The target is a bacterial transcriptional regulator of the AlpA family: MKYKNTFDEEDRLLKTSDITQIIGLTQKTVHTMIVANNFPPPDWVNPDNSYKYWWKSTIYKYFNKKETLIS

The starting binder is an antibody Fv: VH: QVQLVQSGAEVKKPGASVKVSCKASGYSSGSKVINWMRQAPGQGLEWMGWINKDNAAKTYADKFQGRVTFTLDTSISTAYMELSRLRSDDTAVYYCARGELTGEDDIKLEMIWGQGTLVTVSS VL: DVVMTQSPLSLPVTLGQPASISCRSSQSVDLWFGISYLHWYLQKPGQSPQLLIYLADSRSSGVPDRFSGSGSGTDFTLKISRVEAEDVGVYYCMQVMQEPYTFGQGTKLEIK

The site centers on a helical stretch of the target from Gln27 to Ala36, followed by loop residues Asn37 and Asn38. Target Lys15 to Ser17 and a strand around Tyr51 complete it. Numbering is sequential along each chain and follows no antibody scheme. All structures and binding changes here are computed predictions, not measurements. Each candidate is compared with the parent, meaning the best design so far.

Heavy-chain Gly99→Val is predicted to weaken binding. This CDR-H3 glycine only grazes target Ala36, and the valine candidate cannot be placed on the target with confidence. There may be too little room for a branched side chain, and glycine stays.

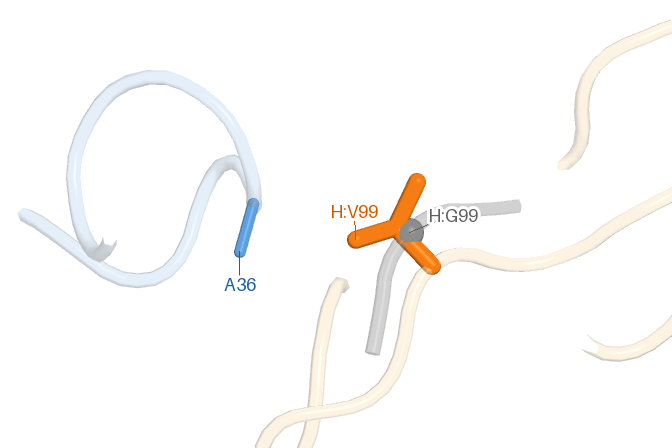
Heavy-chain Gly99→Val beside target Ala36, with the old side chain gray, the new one orange and the target blue. Throughout, dashed lines are the polar contacts of just the one model drawn; the discussion ignores those that don't recur across predictions.

With light-chain Tyr37→Thr in place, the modelled binder falls far short of the parent. The CDR-L1 tyrosine hydrogen-bonds to target His31 and lies against both His31 and Val35. Threonine yields no reliable pose, perhaps because a short, polar side chain cannot cover that part of the helix.

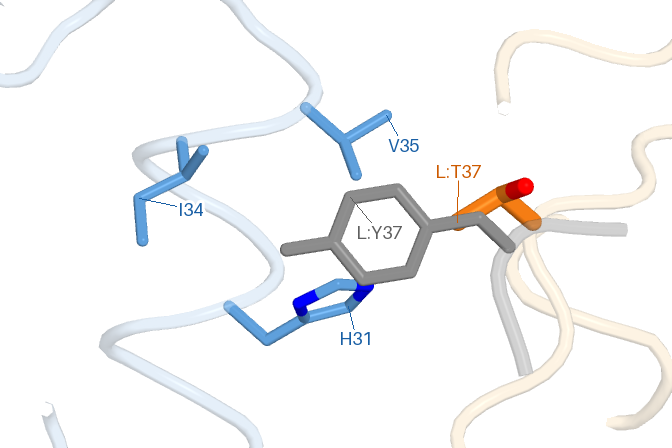
Light-chain Tyr37→Thr with target His31, Ile34 and Val35.

With light-chain Leu55→Phe, the predicted hold on the target loosens sharply. The CDR-L2 leucine also rests on target His31 and Val35. Phenylalanine is hydrophobic too, but leaves the pose uncertain, so I suspect the larger, rigid ring fits poorly. The mutation is dropped.

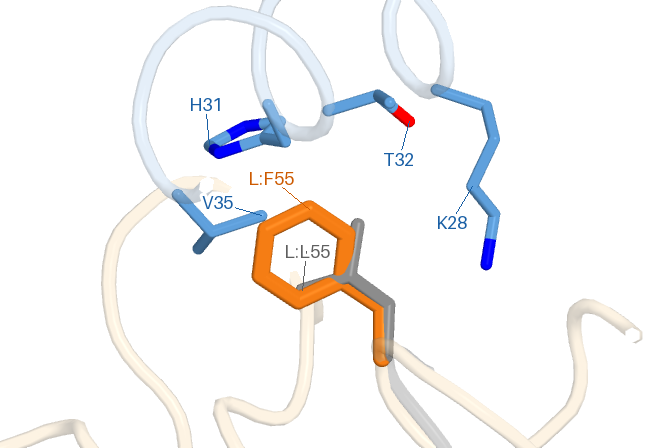
Light-chain Leu55→Phe, laid onto the parent's pose, with target Lys28, His31, Thr32 and Val35.

Benchmarked against the parent, light-chain Trp32→Lys ranks about equally for predicted binding. The CDR-L1 tryptophan hydrogen-bonds to target Thr16 and contacts Thr16, His31, Tyr51 and Lys52, whereas lysine just brushes Tyr51. New packing may compensate, as light-chain Leu31, Ile35 and Tyr37 pick up target Tyr51, Lys28 and Ile34, respectively. Ties are not carried forward.

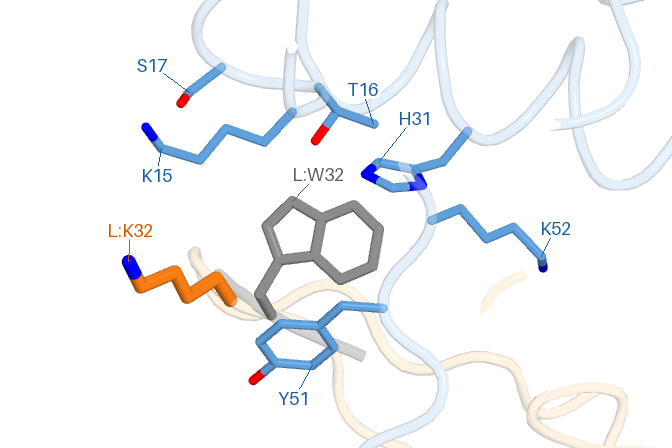
Light-chain Trp32→Lys with target Lys15, Thr16, Ser17, His31, Tyr51 and Lys52.

Predicted binding after light-chain Ile35→Val is, tentatively, unchanged. Either side chain at this CDR-L1 position meets target His31, so isoleucine's extra carbon seems dispensable. Heavy-chain Leu109 gains contact with target Val35 without evident benefit.

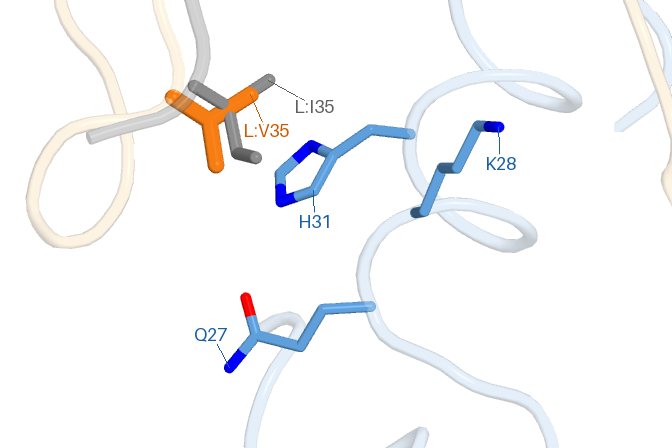
Light-chain Ile35→Val with target Gln27, Lys28 and His31.

Light-chain Phe33→Gln weakens computed binding. The CDR-L1 ring sits against target Lys15, Ser17 and Gln27, and with glutamine no dependable pose emerges. A flexible, neutral amide may give up that packing without supplying a good substitute. The starting design remains the parent.

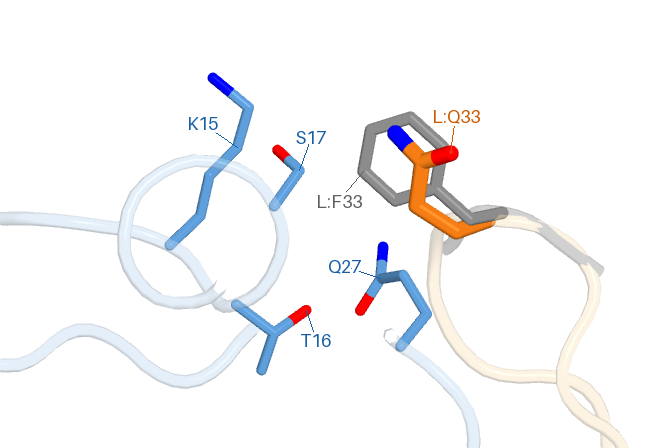
Light-chain Phe33→Gln with target Lys15, Thr16, Ser17 and Gln27.

With light-chain Asp57→Glu in place, the binder is expected to match the parent. The CDR-L2 aspartate forms a salt bridge with target Lys28, while the longer glutamate finds no lasting partner. Hydrogen bonds from light-chain Ser58 to target Lys28 and from light-chain Trp32 to target Thr16 also disappear. However, heavy-chain Asp106 takes over the salt bridge, which may offset the losses.

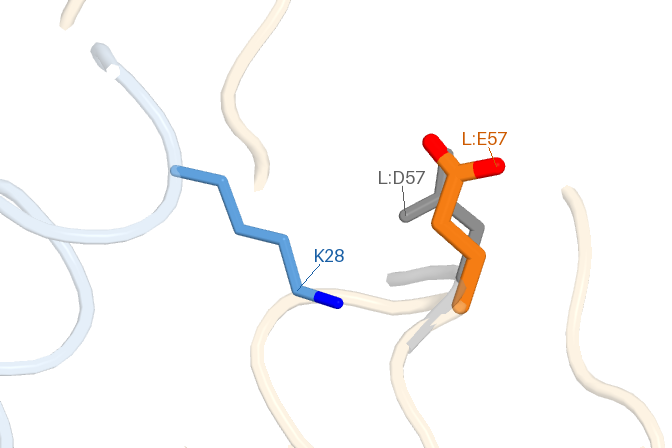
Light-chain Asp57→Glu with target Lys28.

With light-chain Leu31→Ser, the modelled grip tightens greatly, and this candidate becomes the parent. The CDR-L1 leucine has no consistent target contact, and serine only skims target His31 and Tyr51, so the larger changes lie nearby. Light-chain Met97 in CDR-L3 now packs against target Ser50 and Tyr51. Light-chain Trp32 gains target Lys15 while losing its Thr16 hydrogen bond and Lys52 contact. My reading is that replacing a poorly used hydrophobic side chain with a polar one lets both loops settle differently against the target.

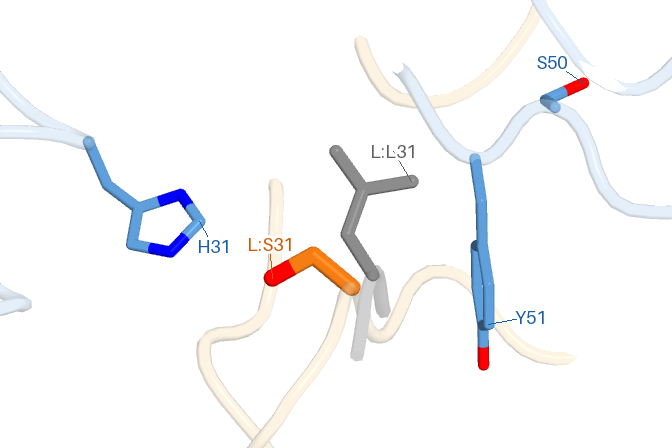
Light-chain Leu31→Ser with target His31, Ser50 and Tyr51.

Against this new parent, light-chain Trp32→Asp ranks higher for predicted binding and is kept. In this background the tryptophan leans on target Lys15, Tyr51 and Tyr53. Aspartate retains target Tyr51, contacts Thr16, and hydrogen-bonds to both the side chain and backbone of that threonine. A compact hydrogen-bond acceptor seems to suit this polar edge, and the positive charge of nearby target Lys15 may help.

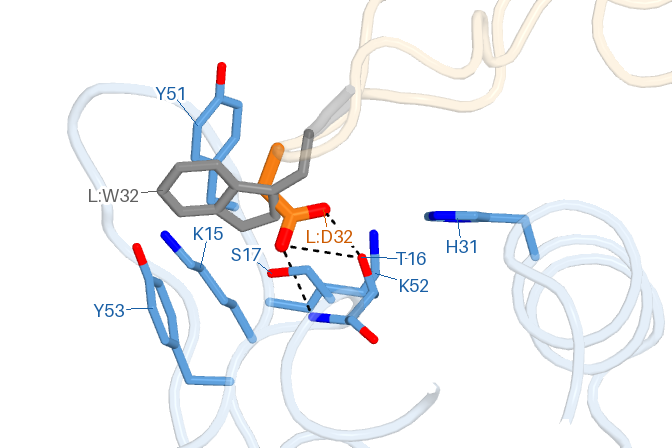
Light-chain Trp32→Asp with target residues including Lys15, Thr16, Tyr51 and Tyr53.

Computed binding after heavy-chain Gly99→Leu appears reduced, so glycine stays. Leucine makes fuller contact with target Ala36 than glycine does. Meanwhile, heavy-chain Lys32 loses a backbone-to-backbone hydrogen bond with target Asn37, and light-chain His39 comes away from target Val35. The added bulk plausibly wedges its neighbors off the target, in keeping with the valine result.

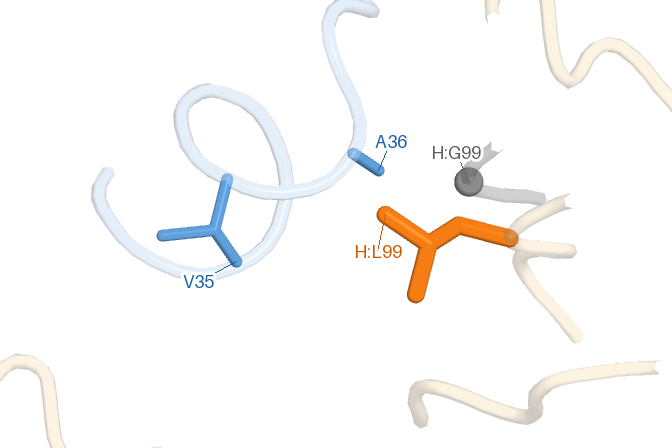
Heavy-chain Gly99→Leu with target Val35 and Ala36.

Heavy-chain Gly30→Ala and light-chain Phe33→Asp together strengthen predicted binding, and both enter the parent. Heavy-chain position 30, in CDR-H1, stays at the fringe of target Asn37 and Asn38. The light-chain phenylalanine now packs only against target Gln27, whereas aspartate hydrogen-bonds to target Thr16, Gln27 and His31, adds a backbone hydrogen bond to Gln27, and nestles against Gln27 and His31.

Next door, light-chain Asp32 gains target Lys15 but gives up its packing with target Thr16 and its bond to that residue's backbone. The new polar network is a tempting explanation, but the mutations arrive together, so neither can take sole credit.

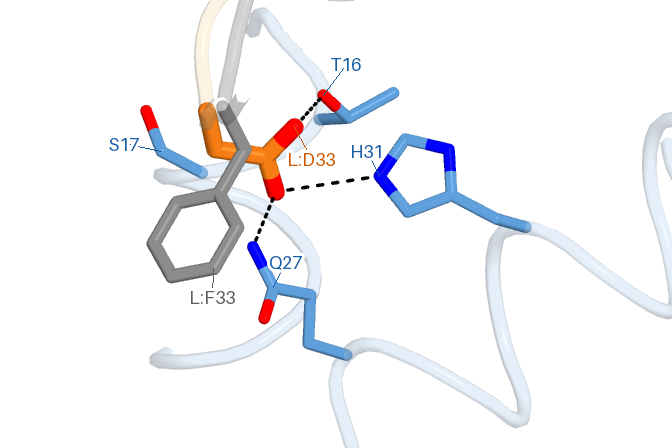
Light-chain Phe33→Asp with target Thr16, Ser17, Gln27 and His31.

With heavy-chain Ala30→Gly and Gly99→Ala in place, the modelled binder appears to match the parent, and neither is kept. Position 30 loses its faint contacts, while the new alanine sits against target Ala36. Heavy-chain Ser31 gains a hydrogen bond to target Asn37, but heavy-chain Leu101 loses target Thr32 and Met33. Alanine may be small enough for position 99, though the paired mutation clouds that inference.

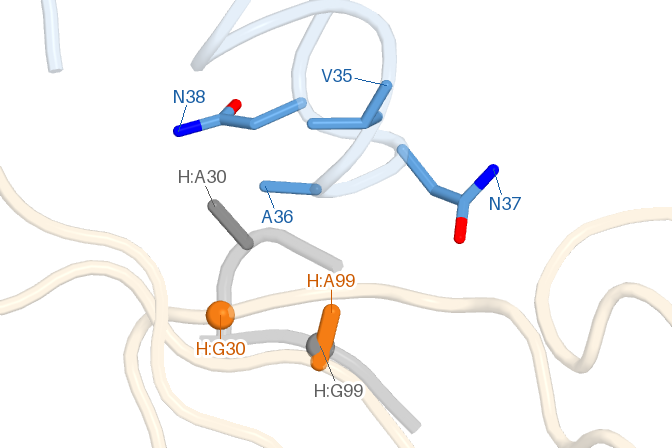
Heavy-chain Gly99→Ala and Ala30→Gly with target Val35, Ala36, Asn37 and Asn38.

With light-chain Ile35→Met, the predicted hold is essentially unchanged. Methionine keeps isoleucine's contacts with target Gln27 and His31 and also reaches Lys28. Taken with the valine candidate, this suggests that the position accepts hydrophobic side chains of several lengths.

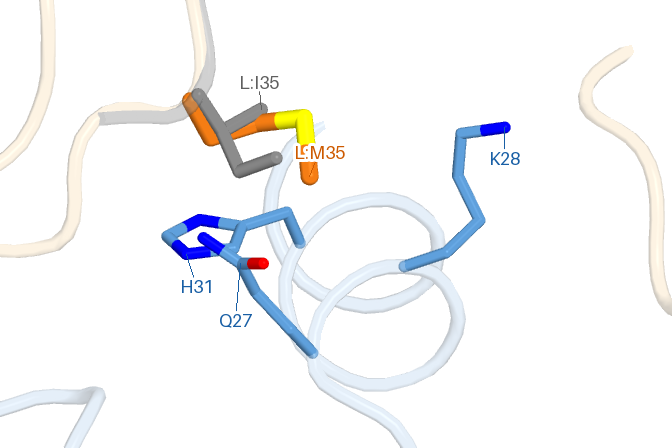
Light-chain Ile35→Met with target Gln27, Lys28 and His31.

Compared with the parent, heavy-chain Ala30→Thr ranks about level for computed binding. Like alanine, threonine hardly reaches target Asn37 and Asn38, and its hydroxyl gains no bond to the target. Heavy-chain Leu109 slips off target Val35 at no clear cost.

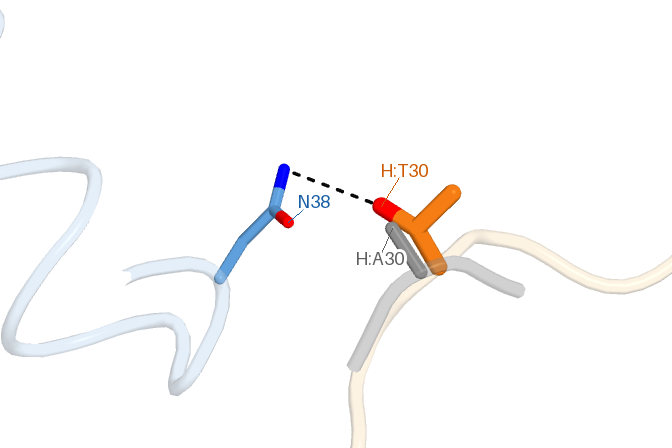
Heavy-chain Ala30→Thr with target Asn38.

Predicted binding after light-chain Ser31→Gln looks unchanged. Where serine makes only glancing contact, glutamine packs against target Thr16, His31 and Tyr51 and hydrogen-bonds to the Lys52 backbone. Light-chain Asp32 regains its bond to the target Thr16 backbone, and the backbone of light-chain Met97 bonds to target Lys52. These richer contacts do not explain the tie, and serine stays.

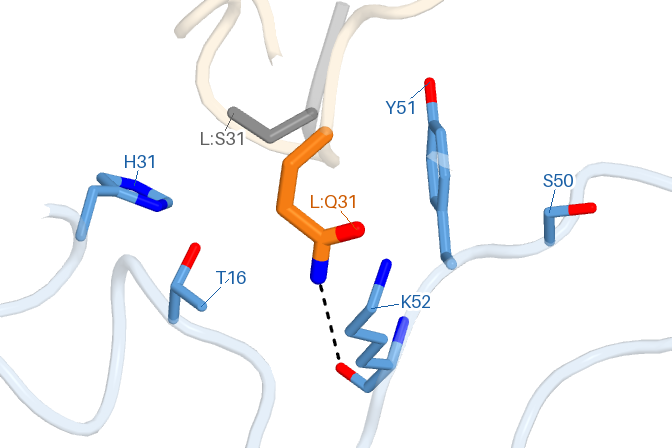
Light-chain Ser31→Gln with target Thr16, His31, Ser50, Tyr51 and Lys52.

Light-chain Gln98→Glu leaves modelled binding about where it is. The CDR-L3 glutamine both packs against and hydrogen-bonds to target Ser50, and glutamate keeps just the bond. Either can accept a hydrogen bond from a hydroxyl, which may be why the charge makes little difference.

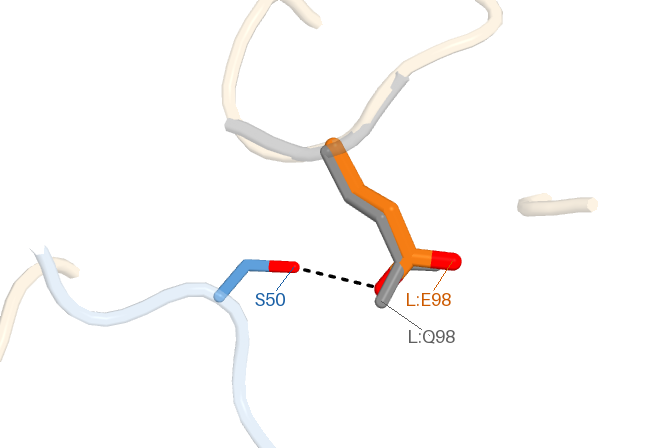
Light-chain Gln98→Glu with target Ser50.

With light-chain Asp32→Gln in place, the binder is predicted to keep pace with the parent. Contacts with target Lys15 and Tyr51 persist, while the hydrogen bond moves from target Thr16 to Tyr53. In this background, a polar group that finds a partner seems sufficient even without a negative charge.

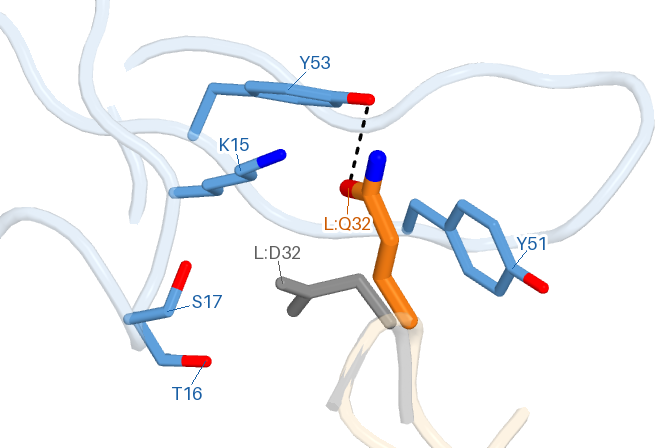
Light-chain Asp32→Gln with target Lys15, Thr16, Ser17, Tyr51 and Tyr53.

With light-chain Tyr37→Ile, the computed hold stays about the same. Isoleucine still touches target His31, but loses tyrosine's hydrogen bond to it and the packing against target Ile34 and Val35. In exchange, light-chain Ser31 bonds to target His31, and light-chain Leu55 gains target Lys28 and Thr32. The contrast with threonine could reflect isoleucine's greater hydrophobicity or a better-anchored CDR-L1. The parents differ, so the two explanations cannot be separated.

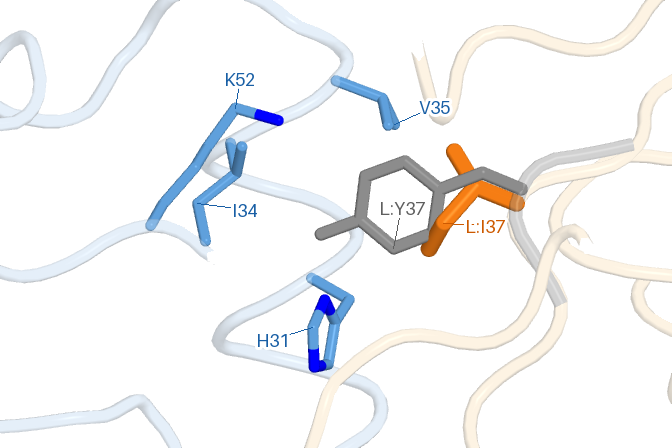
Light-chain Tyr37→Ile with target His31, Ile34, Val35 and Lys52.

The best design overall carries heavy-chain Gly30→Ala with light-chain Leu31→Ser, Trp32→Asp and Phe33→Asp. It ranks far above the start for predicted binding, and its interface is modelled with confidence.

Its sequence is: VH: QVQLVQSGAEVKKPGASVKVSCKASGYSSASKVINWMRQAPGQGLEWMGWINKDNAAKTYADKFQGRVTFTLDTSISTAYMELSRLRSDDTAVYYCARGELTGEDDIKLEMIWGQGTLVTVSS VL: DVVMTQSPLSLPVTLGQPASISCRSSQSVDSDDGISYLHWYLQKPGQSPQLLIYLADSRSSGVPDRFSGSGSGTDFTLKISRVEAEDVGVYYCMQVMQEPYTFGQGTKLEIK

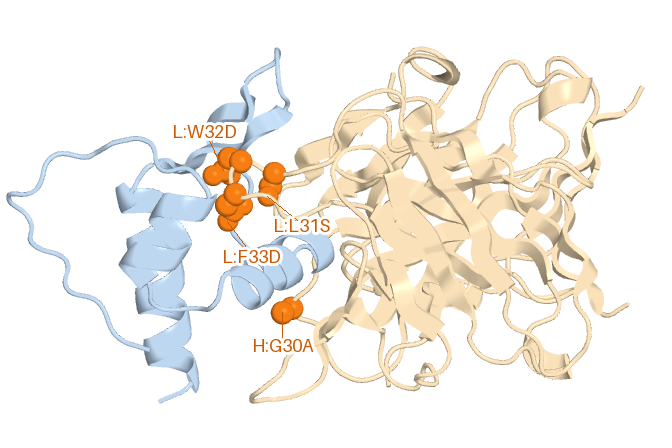
The final complex, with the target pale blue, the binder pale orange and side chains that differ from the start as orange spheres.

For this target, the predictions favor a polar stretch of CDR-L1 facing target Thr16, Gln27, His31 and Tyr51. On the light chain, that means serine or glutamine over leucine at 31, aspartate or glutamine at 32, and aspartate at 33, though the last is seen only as part of a paired mutation. Light-chain Met97 and Gln98 cover the target strand, with glutamate also acceptable at 98. Target Lys28 pairs with an acidic side chain, here light-chain Asp57.

Along the helix, the favored design relies largely on hydrophobic packing from light-chain Ile35, Tyr37, Tyr54 and Leu55 and heavy-chain Leu101, Ile107 and Leu109. Light-chain 35 tolerates valine or methionine, and 37 tolerates isoleucine in the final background. The predictions favor keeping heavy-chain 99 very small, avoiding valine and leucine. At least in the starting background, they also argue against light-chain phenylalanine at 55, threonine at 37 and glutamine at 33.